Mutating a minibinder against the host attachment protein

The site on the host attachment protein posed a mixed chemical problem. A short strand, flanked by loops and helices, presented backbone groups, hydrophobic side chains and charges close together, and a binder had to compensate for the water it displaced from the polar groups. All structures and binding effects described here came from computation, not measurement.

Target sequence: MICYLPTNRRIDMSKIWVVVADEAKVRIFSAEKPKGTLTEIKEMTSSEATMLEQDLVSDKPGRGESNSGARKHAFEEKTSHKAQYAIRFSKEVSEYLEASLQSKSFGRLTLVAAPHFLGMLRKDLSAAIDEVVSFQLDKDLTMMTPQEIREHLPEYL

Starting binder, 84 residues: SLSREEKIREIAEFVRREGVKEGKKPPSSGIRFRLETGEVRVVVYVDKEKKTVYLRYDGKVVERPIEELPEAIRELIEELLRRQ

Folding the sequences together gives this model.
Amino acid sequence: MICYLPTNRRIDMSKIWVVVADEAKVRIFSAEKPKGTLTEIKEMTSSEATMLEQDLVSDKPGRGESNSGARKHAFEEKTSHKAQYAIRFSKEVSEYLEASLQSKSFGRLTLVAAPHFLGMLRKDLSAAIDEVVSFQLDKDLTMMTPQEIREHLPEYL
Amino acid sequence: SLSREEKIREIAEFVRREGVKEGKKPPSSGIRFRLETGEVRVVVYVDKEKKTVYLRYDGKVVERPIEELPEAIRELIEELLRRQ
């Protein structure tokens, strides 16, 4: 529904962004109309999260270890670093979105993220960003096409 | 049945009548809809696991299980969730 009245301002004239994220990747889309299709405009990746994922895969079978305490300690350190990388990535993404809002690149936001990362983002995002979030979904859709992502979103963005 | 606009106004009236001053924040995750008609702006938060809804309007909040909501409001929320 598009409505303009003398007593209010219609925010649907604002540019619309859709953010789709998890702890390793953020994909940002724009829509020209509330019922419009998504055009991907930005991708951000966490190189640390990607490298850690590669290390975990390569760091598995064949590691003989006579002292299980040392092995357990090393695993816990890698897990602690993973959390730190996600925290840094969330702040990087939040800073990008904040700067983009201040430059008026968008005025309406759909925020889609894996549940844990969504919680991190919401803690890092300002009240100004929160005021322009019109829809939020706690799913990891980072692997989907723009068309598939669009099907998970409300008819009107 | 009621139009989408009429159902949005039903949320606002329900929160005006049953709501309390917002003292606790809504969940930071889950599904959120901001719904508008004319000058009325409401926010709906849905926790799918608990099947509860958190409604916000004009500084007041109502939190209820979905099944305890008035029919018009429940119908709108169920319609919104069908695309999810």

In the starting model, the binder's first strand lay alongside the target's strand. Binder G30, R32 and R34 made backbone hydrogen bonds with the stretch from target S134 to D138, while binder I31 and F33 rested against target F135. Each step mutated the parent, meaning the best design up to that point, and mutated positions always belong to the binder.

Step 1. Should E be changed to K at position 5, the prediction ran, recognition of the target would continue essentially unaltered. Neither residue made steady contact with the target from this spot in the binder's first helix, which probably explained why reversing the charge mattered so little. The parent was kept.

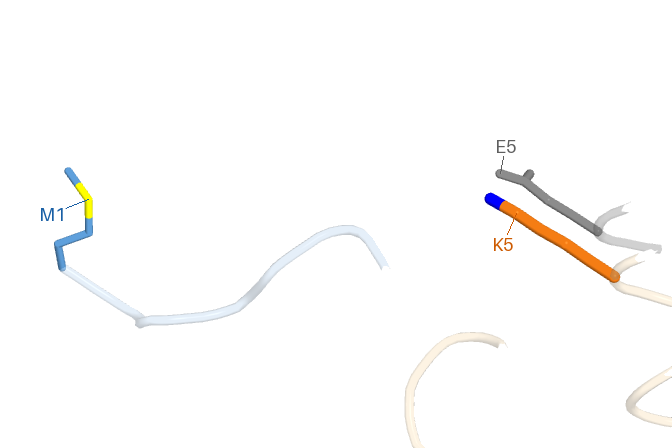
E to K at position 5 is shown near target M1, with the old side chain gray, the new one orange and the target blue. In every panel, a dashed line is a polar contact in that particular model; some don't hold up in repeat predictions, and the text doesn't count them.

Step 2. The variant with R to T at position 34 behaved as an improved binder in the model. On the first strand, R34 had hydrogen-bonded to the backbone of target E131 and touched target V132. T34 bonded to the backbone of target V133 instead and kept the pairing with target S134. Threonine's branched side chain favors strands, and its hydroxyl plausibly suited such close quarters. This became the parent.

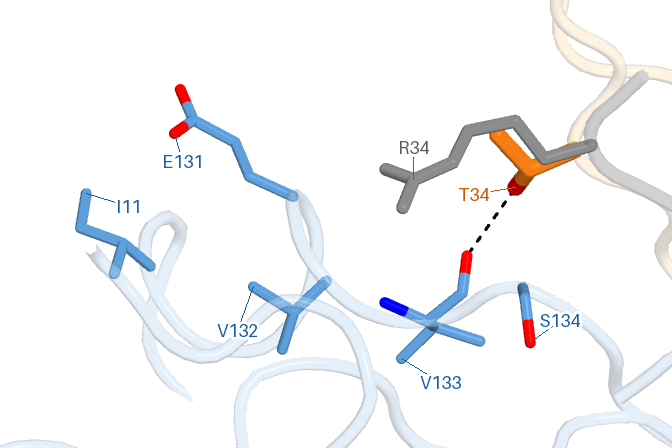
R to T at position 34 is shown with target I11 and E131 through S134.

Step 3. After R to A at position 56, the binder was predicted to hold the target about as tightly as the parent did. The third strand lost its salt bridge to target D130, while binder Y45 gained a hydrogen bond to target R122. Either these changes offset each other or the bridge had been worth little. R56 stayed.

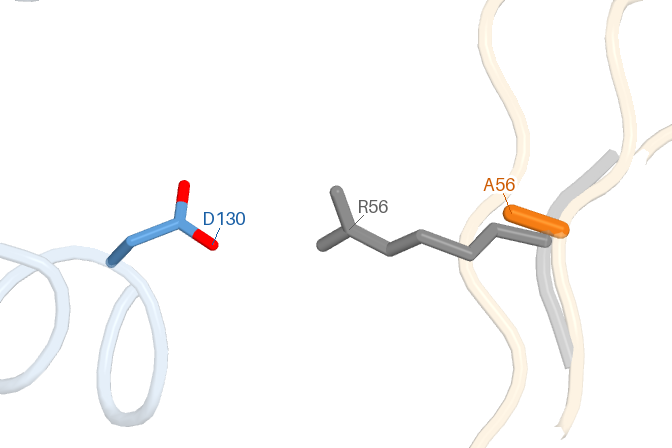
R to A at position 56 is shown with target D130.

Step 4. With R to F at position 32, F to L at 33, E to N at 36 and Y to Q at 45, recognition was expected to deteriorate sharply. No reliable bound arrangement emerged. In the parent, binder R32 and E36 had formed salt bridges with target D130 and R108 respectively, F33 had met target F135, and Y45 had only grazed the site. Losing both charge pairs may have hurt, but no mutation could be singled out. The parent stood.

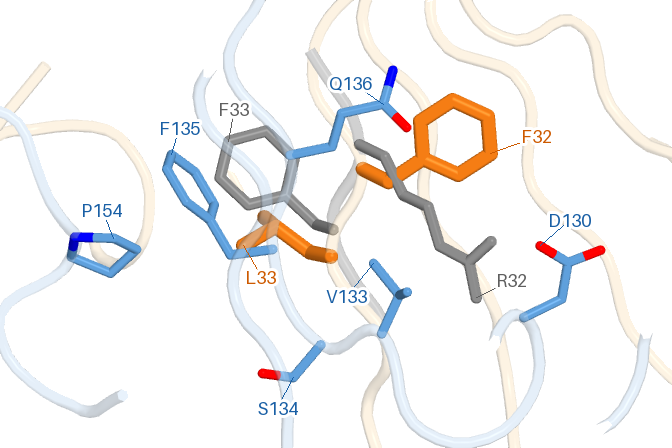
R to F at position 32 and F to L at 33 are shown with target D130, V133 through Q136, and P154.

Step 5. The variant with S to D at position 28, R to S at 32, F to L at 33 and R to A at 83 was modelled as a severely compromised binder. Its placement was uncertain, leaving only the parent's contacts as clues. Serine was probably too short to reach target D130 as R32 had, and alanine offered less surface where R83 had leaned on target P154 and E155. The variant was dropped.

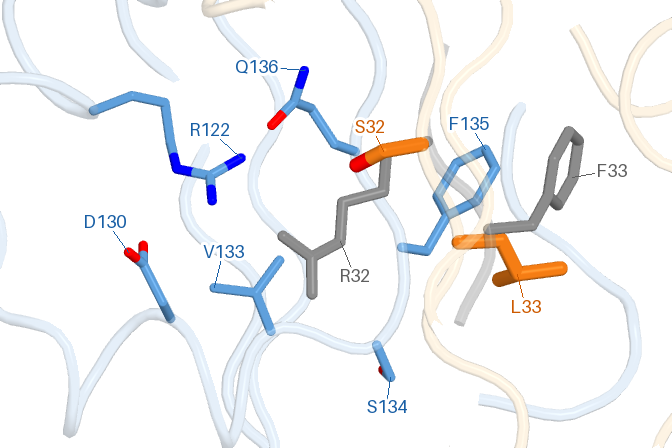
R to S at position 32 and F to L at 33 are shown with target R122, D130 and V133 through Q136.

Step 6. After I to S at position 31, R to Y at 41, R to Y at 83 and Q to F at 84, the predicted hold was far looser than the parent's. The model settled on no trustworthy complex. Small, polar serine seemed a poor substitute for I31 against target F135 and L137, although the other mutations also replaced contacting residues, including R41, which had bonded to the backbone of target E131. The parent remained.

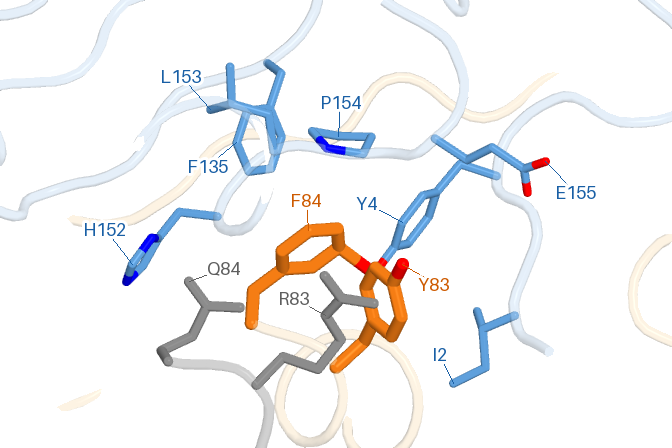
R to Y at position 83 and Q to F at 84 are shown with target F135 and H152 through E155.

Step 7. With S to P at position 1, S to L at 29, I to Y at 31 and T to V at 34, computed recognition deteriorated greatly. The binder could not be positioned with confidence. S1 had made no steady contact, but S29 had sat against target P115 and D138. Added bulk there and at 31 may have crowded the strand pairing, while valine lacked the hydroxyl that had bonded to target V133. Nothing was carried forward.

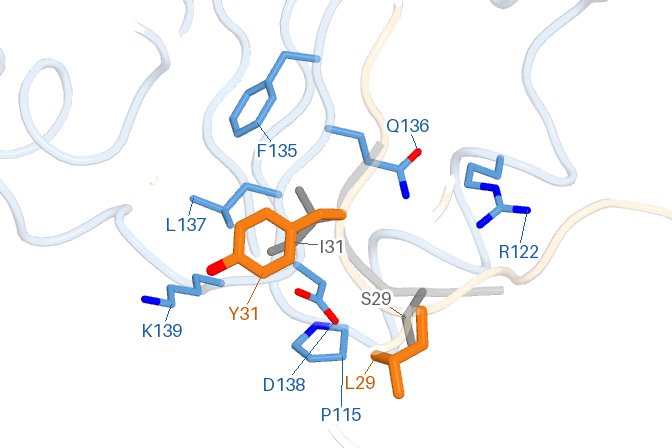
S to L at position 29 and I to Y at 31 are laid onto the parent's pose, with target P115, R122 and F135 through K139.

Step 8. The variant with R to D at position 32 and T to S at 34 behaved as a badly compromised binder in the prediction, with no dependable bound structure. Aspartate would put a negative charge where arginine had paired with target D130, suggesting repulsion. Serine kept a hydroxyl but gave up threonine's branching, and may also have contributed. The parent was retained.

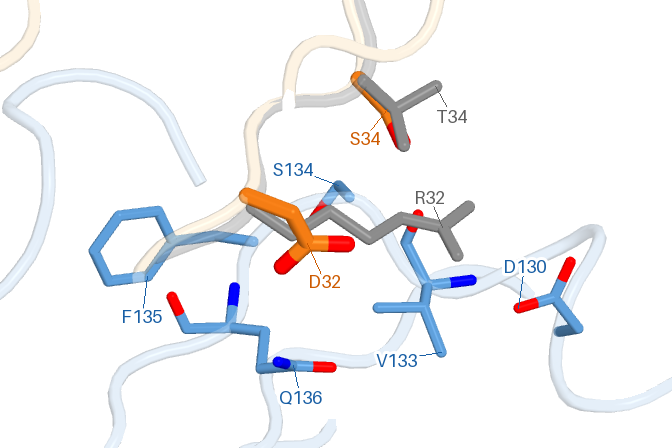
R to D at position 32 and T to S at 34 are laid onto the parent's pose, with target D130 and V133 through Q136.

Step 9. After R to K at position 41 and Q to F at 84, the binder was predicted to hold on far more tightly than the parent. On the second strand, K41 kept the hydrogen bond to the backbone of target E131 and added a salt bridge with that residue. At the chain's end, Q84 had touched only target F135, whereas F84 also covered target L153 and P154, a nonpolar patch suited to an aromatic ring. Binder P26 also came against target R122. The credit could not be divided, and both mutations entered the parent.

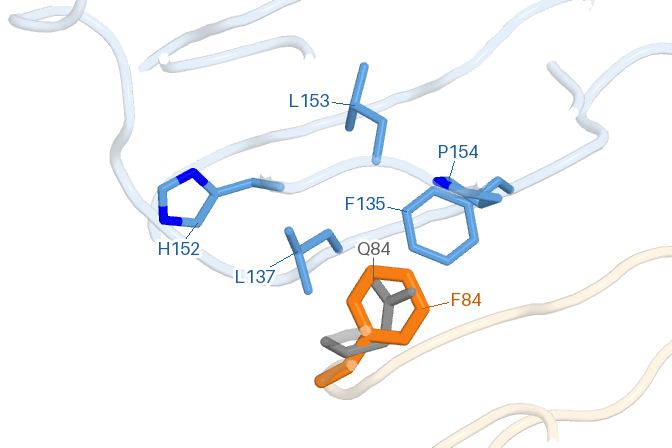
Q to F at position 84 is shown with target F135, L137 and H152 through P154.

Step 10. Given S to Y at position 29, G to K at 30, R to L at 32 and F to Y at 84, recognition was expected to deteriorate. L32 preserved the backbone pairing with target Q136 but lost the salt bridge to target D130. Y29 left target P115 and D138, Y84 left target L153 and P154, and binder I31 slipped off target F135. K30's contact with target D138 and new salt bridges elsewhere apparently did not compensate. The parent stood.

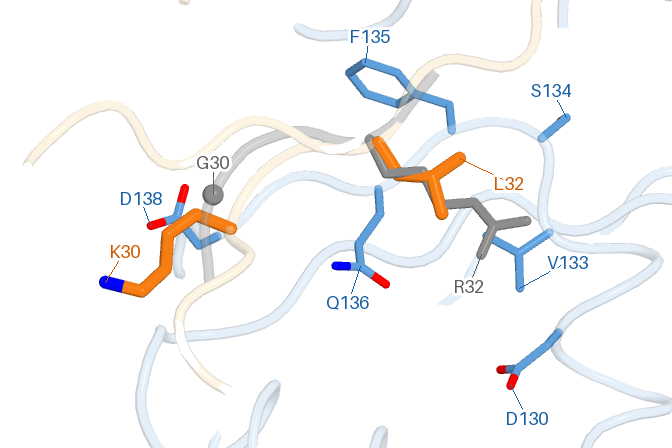
R to L at position 32 and G to K at 30 are shown with target D130, V133 through Q136, and D138.

Step 11. The variant with S to N at position 28, R to K at 32, T to V at 34 and F to Q at 84 was modelled as a compromised binder. Position 28 stayed peripheral, and K32 retained the salt bridge with target D130. The likelier costs were Q84 surrendering target L153 and P154, and binder V34 and K41 lacking the hydrogen bonds to target V133 and E131 respectively. It was set aside.

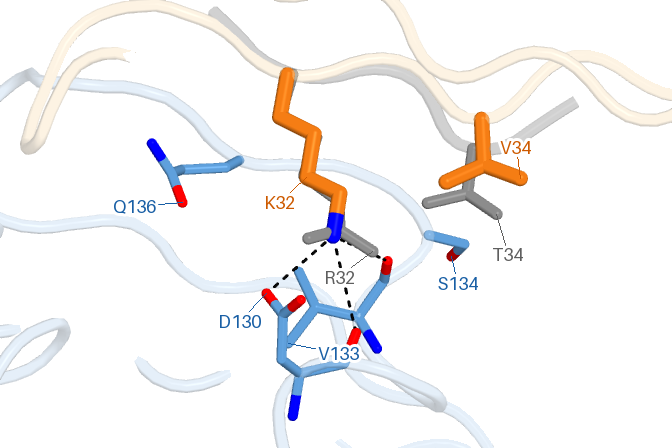
R to K at position 32 and T to V at 34 are shown with target D130, V133, S134 and Q136.

Step 12. After I to K at position 31, the computed grip was far looser than the parent's. Lysine still touched target L137 and gained a salt bridge with target D138, but it abandoned target F135. Binder G30 and K41 also lost their hydrogen bonds to target D138 and E131 respectively. This lone mutation suggested that a new charge pair could not replace a close hydrophobic fit here. I31 stayed.

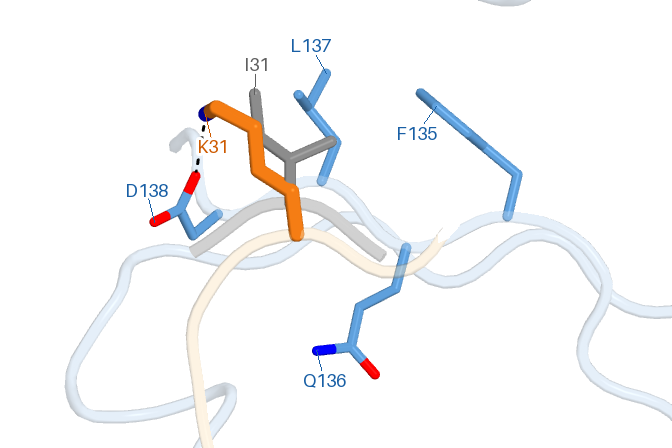
I to K at position 31 is shown with target F135 through D138.

Step 13. With I to Y at position 31, T to V at 34, Y to F at 57 and F to Q at 84, recognition was predicted to deteriorate steeply. Y31 still met target F135 and L137, and position 57 remained out of steady contact. However, V34 lost the hydrogen bond to target V133, Q84 uncovered target L153 and P154, and binder R32 lost its bond to the backbone of target D130. These losses probably added up, and the parent was kept.

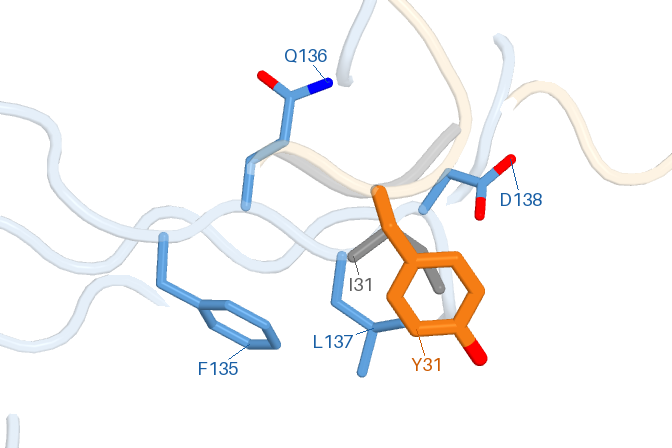
I to Y at position 31 is shown with target F135 through D138.

Step 14. The variant with E to L at position 78 behaved in the model as roughly equivalent to the parent. Neither side chain engaged the target steadily from the binder's second helix, so the added hydrophobic surface presumably found no partner there. The mutation was not adopted.

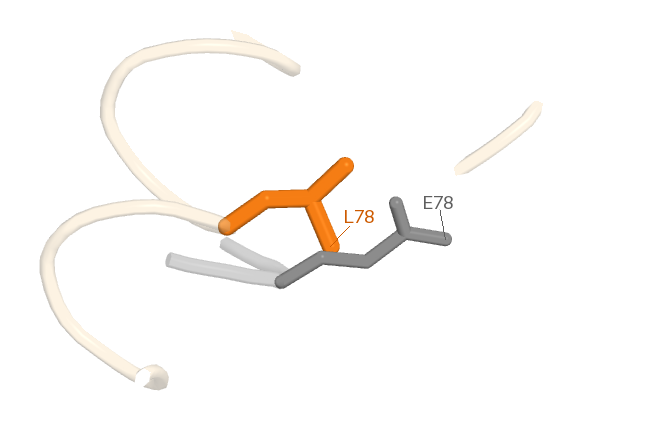
E to L at position 78 is shown with no target residue near enough to draw.

Step 15. After P to Q at position 26, I to R at 31, F to A at 33 and T to S at 34, the binder was expected to hold on far more loosely than the parent. No credible docking was found. Binder I31 and F33 had both covered target F135, so charging one and truncating the other plausibly dismantled that cluster, although the changes at 26 and 34 could have shared the blame. The parent remained.

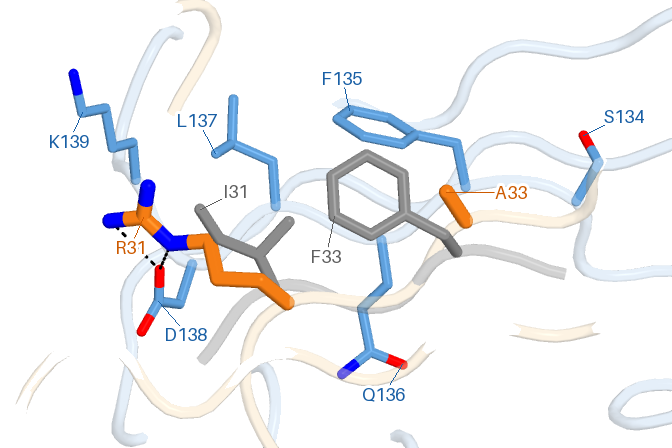
I to R at position 31 and F to A at 33 are shown with target S134 through K139.

Step 16. Given K to L at position 24, S to T at 29, E to D at 36 and V to S at 61, recognition was predicted to improve. In the loop before the first strand, S29 had touched target P115 and D138, whereas T29 met target P115 and L118, perhaps helped by its extra methyl group. D36 only brushed target I11, positions 24 and 61 made no steady contact, and binder P26 left target R122. T29 offered the most visible explanation but was never tested alone. All four mutations entered the parent.

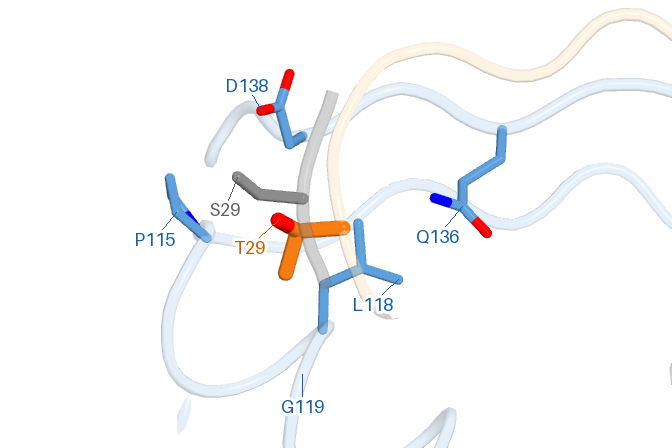
S to T at position 29 is shown with target P115, L118, G119, Q136 and D138.

Step 17. The variant with T to N at position 34 was computed to be a compromised binder. Asparagine reproduced threonine's contacts with target V133 and S134, so the local contacts did not explain the result. Elsewhere, binder F84 gained target L137, while binder K41 lost its hydrogen bond and salt bridge to target E131. That loss, or asparagine's weaker preference for strands, may have been responsible. T34 stayed.

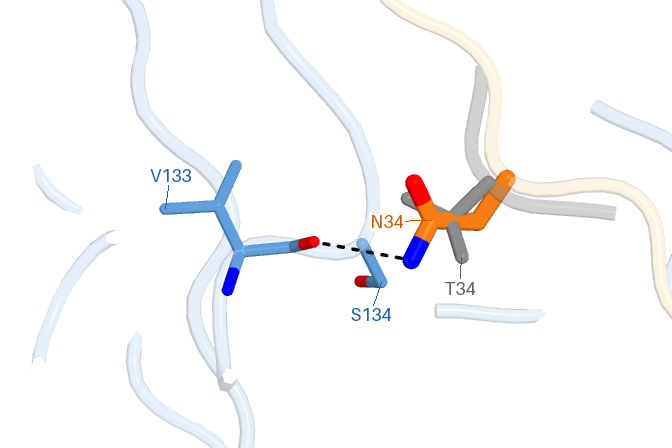
T to N at position 34 is shown with target V133 and S134.

Step 18. After F to Y at position 84, the binder was predicted to hold the target more loosely than the parent did. The ring kept target F135 but exchanged target L153 and P154 for L137. Tyrosine differs only by a hydroxyl, which was probably awkward to accommodate against that nonpolar patch. F84 stayed.

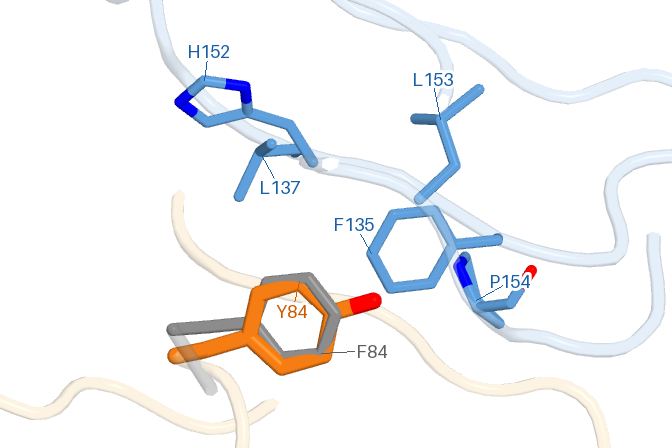
F to Y at position 84 is shown with target F135, L137 and H152 through P154.

The best design overall came from step 16 and was predicted to bind far better than the start, with a confidently modelled interface. It carried K to L at position 24, S to T at 29, R to T at 34, E to D at 36, R to K at 41, V to S at 61 and Q to F at 84.

Final binder: SLSREEKIREIAEFVRREGVKEGLKPPSTGIRFTLDTGEVKVVVYVDKEKKTVYLRYDGKSVERPIEELPEAIRELIEELLRRF

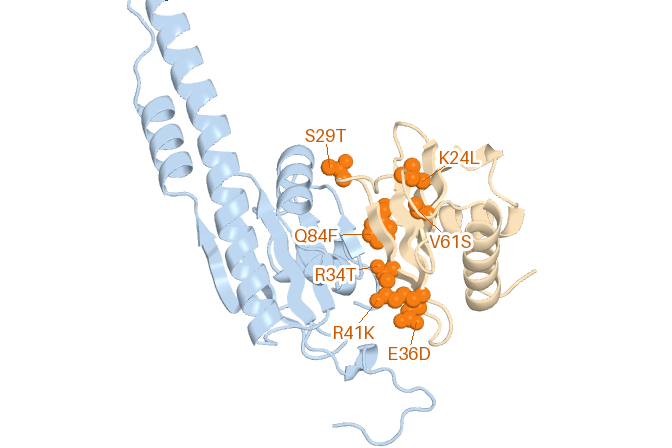
The final complex is shown with the target pale blue, the binder pale orange and the side chains that differ from the start as orange spheres.

For this target, the predictions favored a binder whose positions 30 to 34 paired through the backbone with target S134, Q136 and D138. On one face, they favored hydrophobic residues around target F135: isoleucine at 31, phenylalanine at 33 (never varied alone), and phenylalanine at 84 reaching target L153 and P154. On the other, they favored a long, positive side chain at 32 for target D130 and a compact threonine at 34 for the backbone of target V133. Lysine at 41 beside target E131 and threonine at 29 beside target P115 and L118 also fitted, although the evidence for 29, 32 and 41 came only from combined mutations.

The predictions disfavored lysine at 31, arginine or asparagine at 34, and a hydroxyl on the ring at 84, and every variant that replaced R32 fared worse. Single mutations away from the interface changed little, and a new salt bridge was no guarantee of tighter predicted binding when hydrophobic contacts and backbone hydrogen bonds were lost in exchange.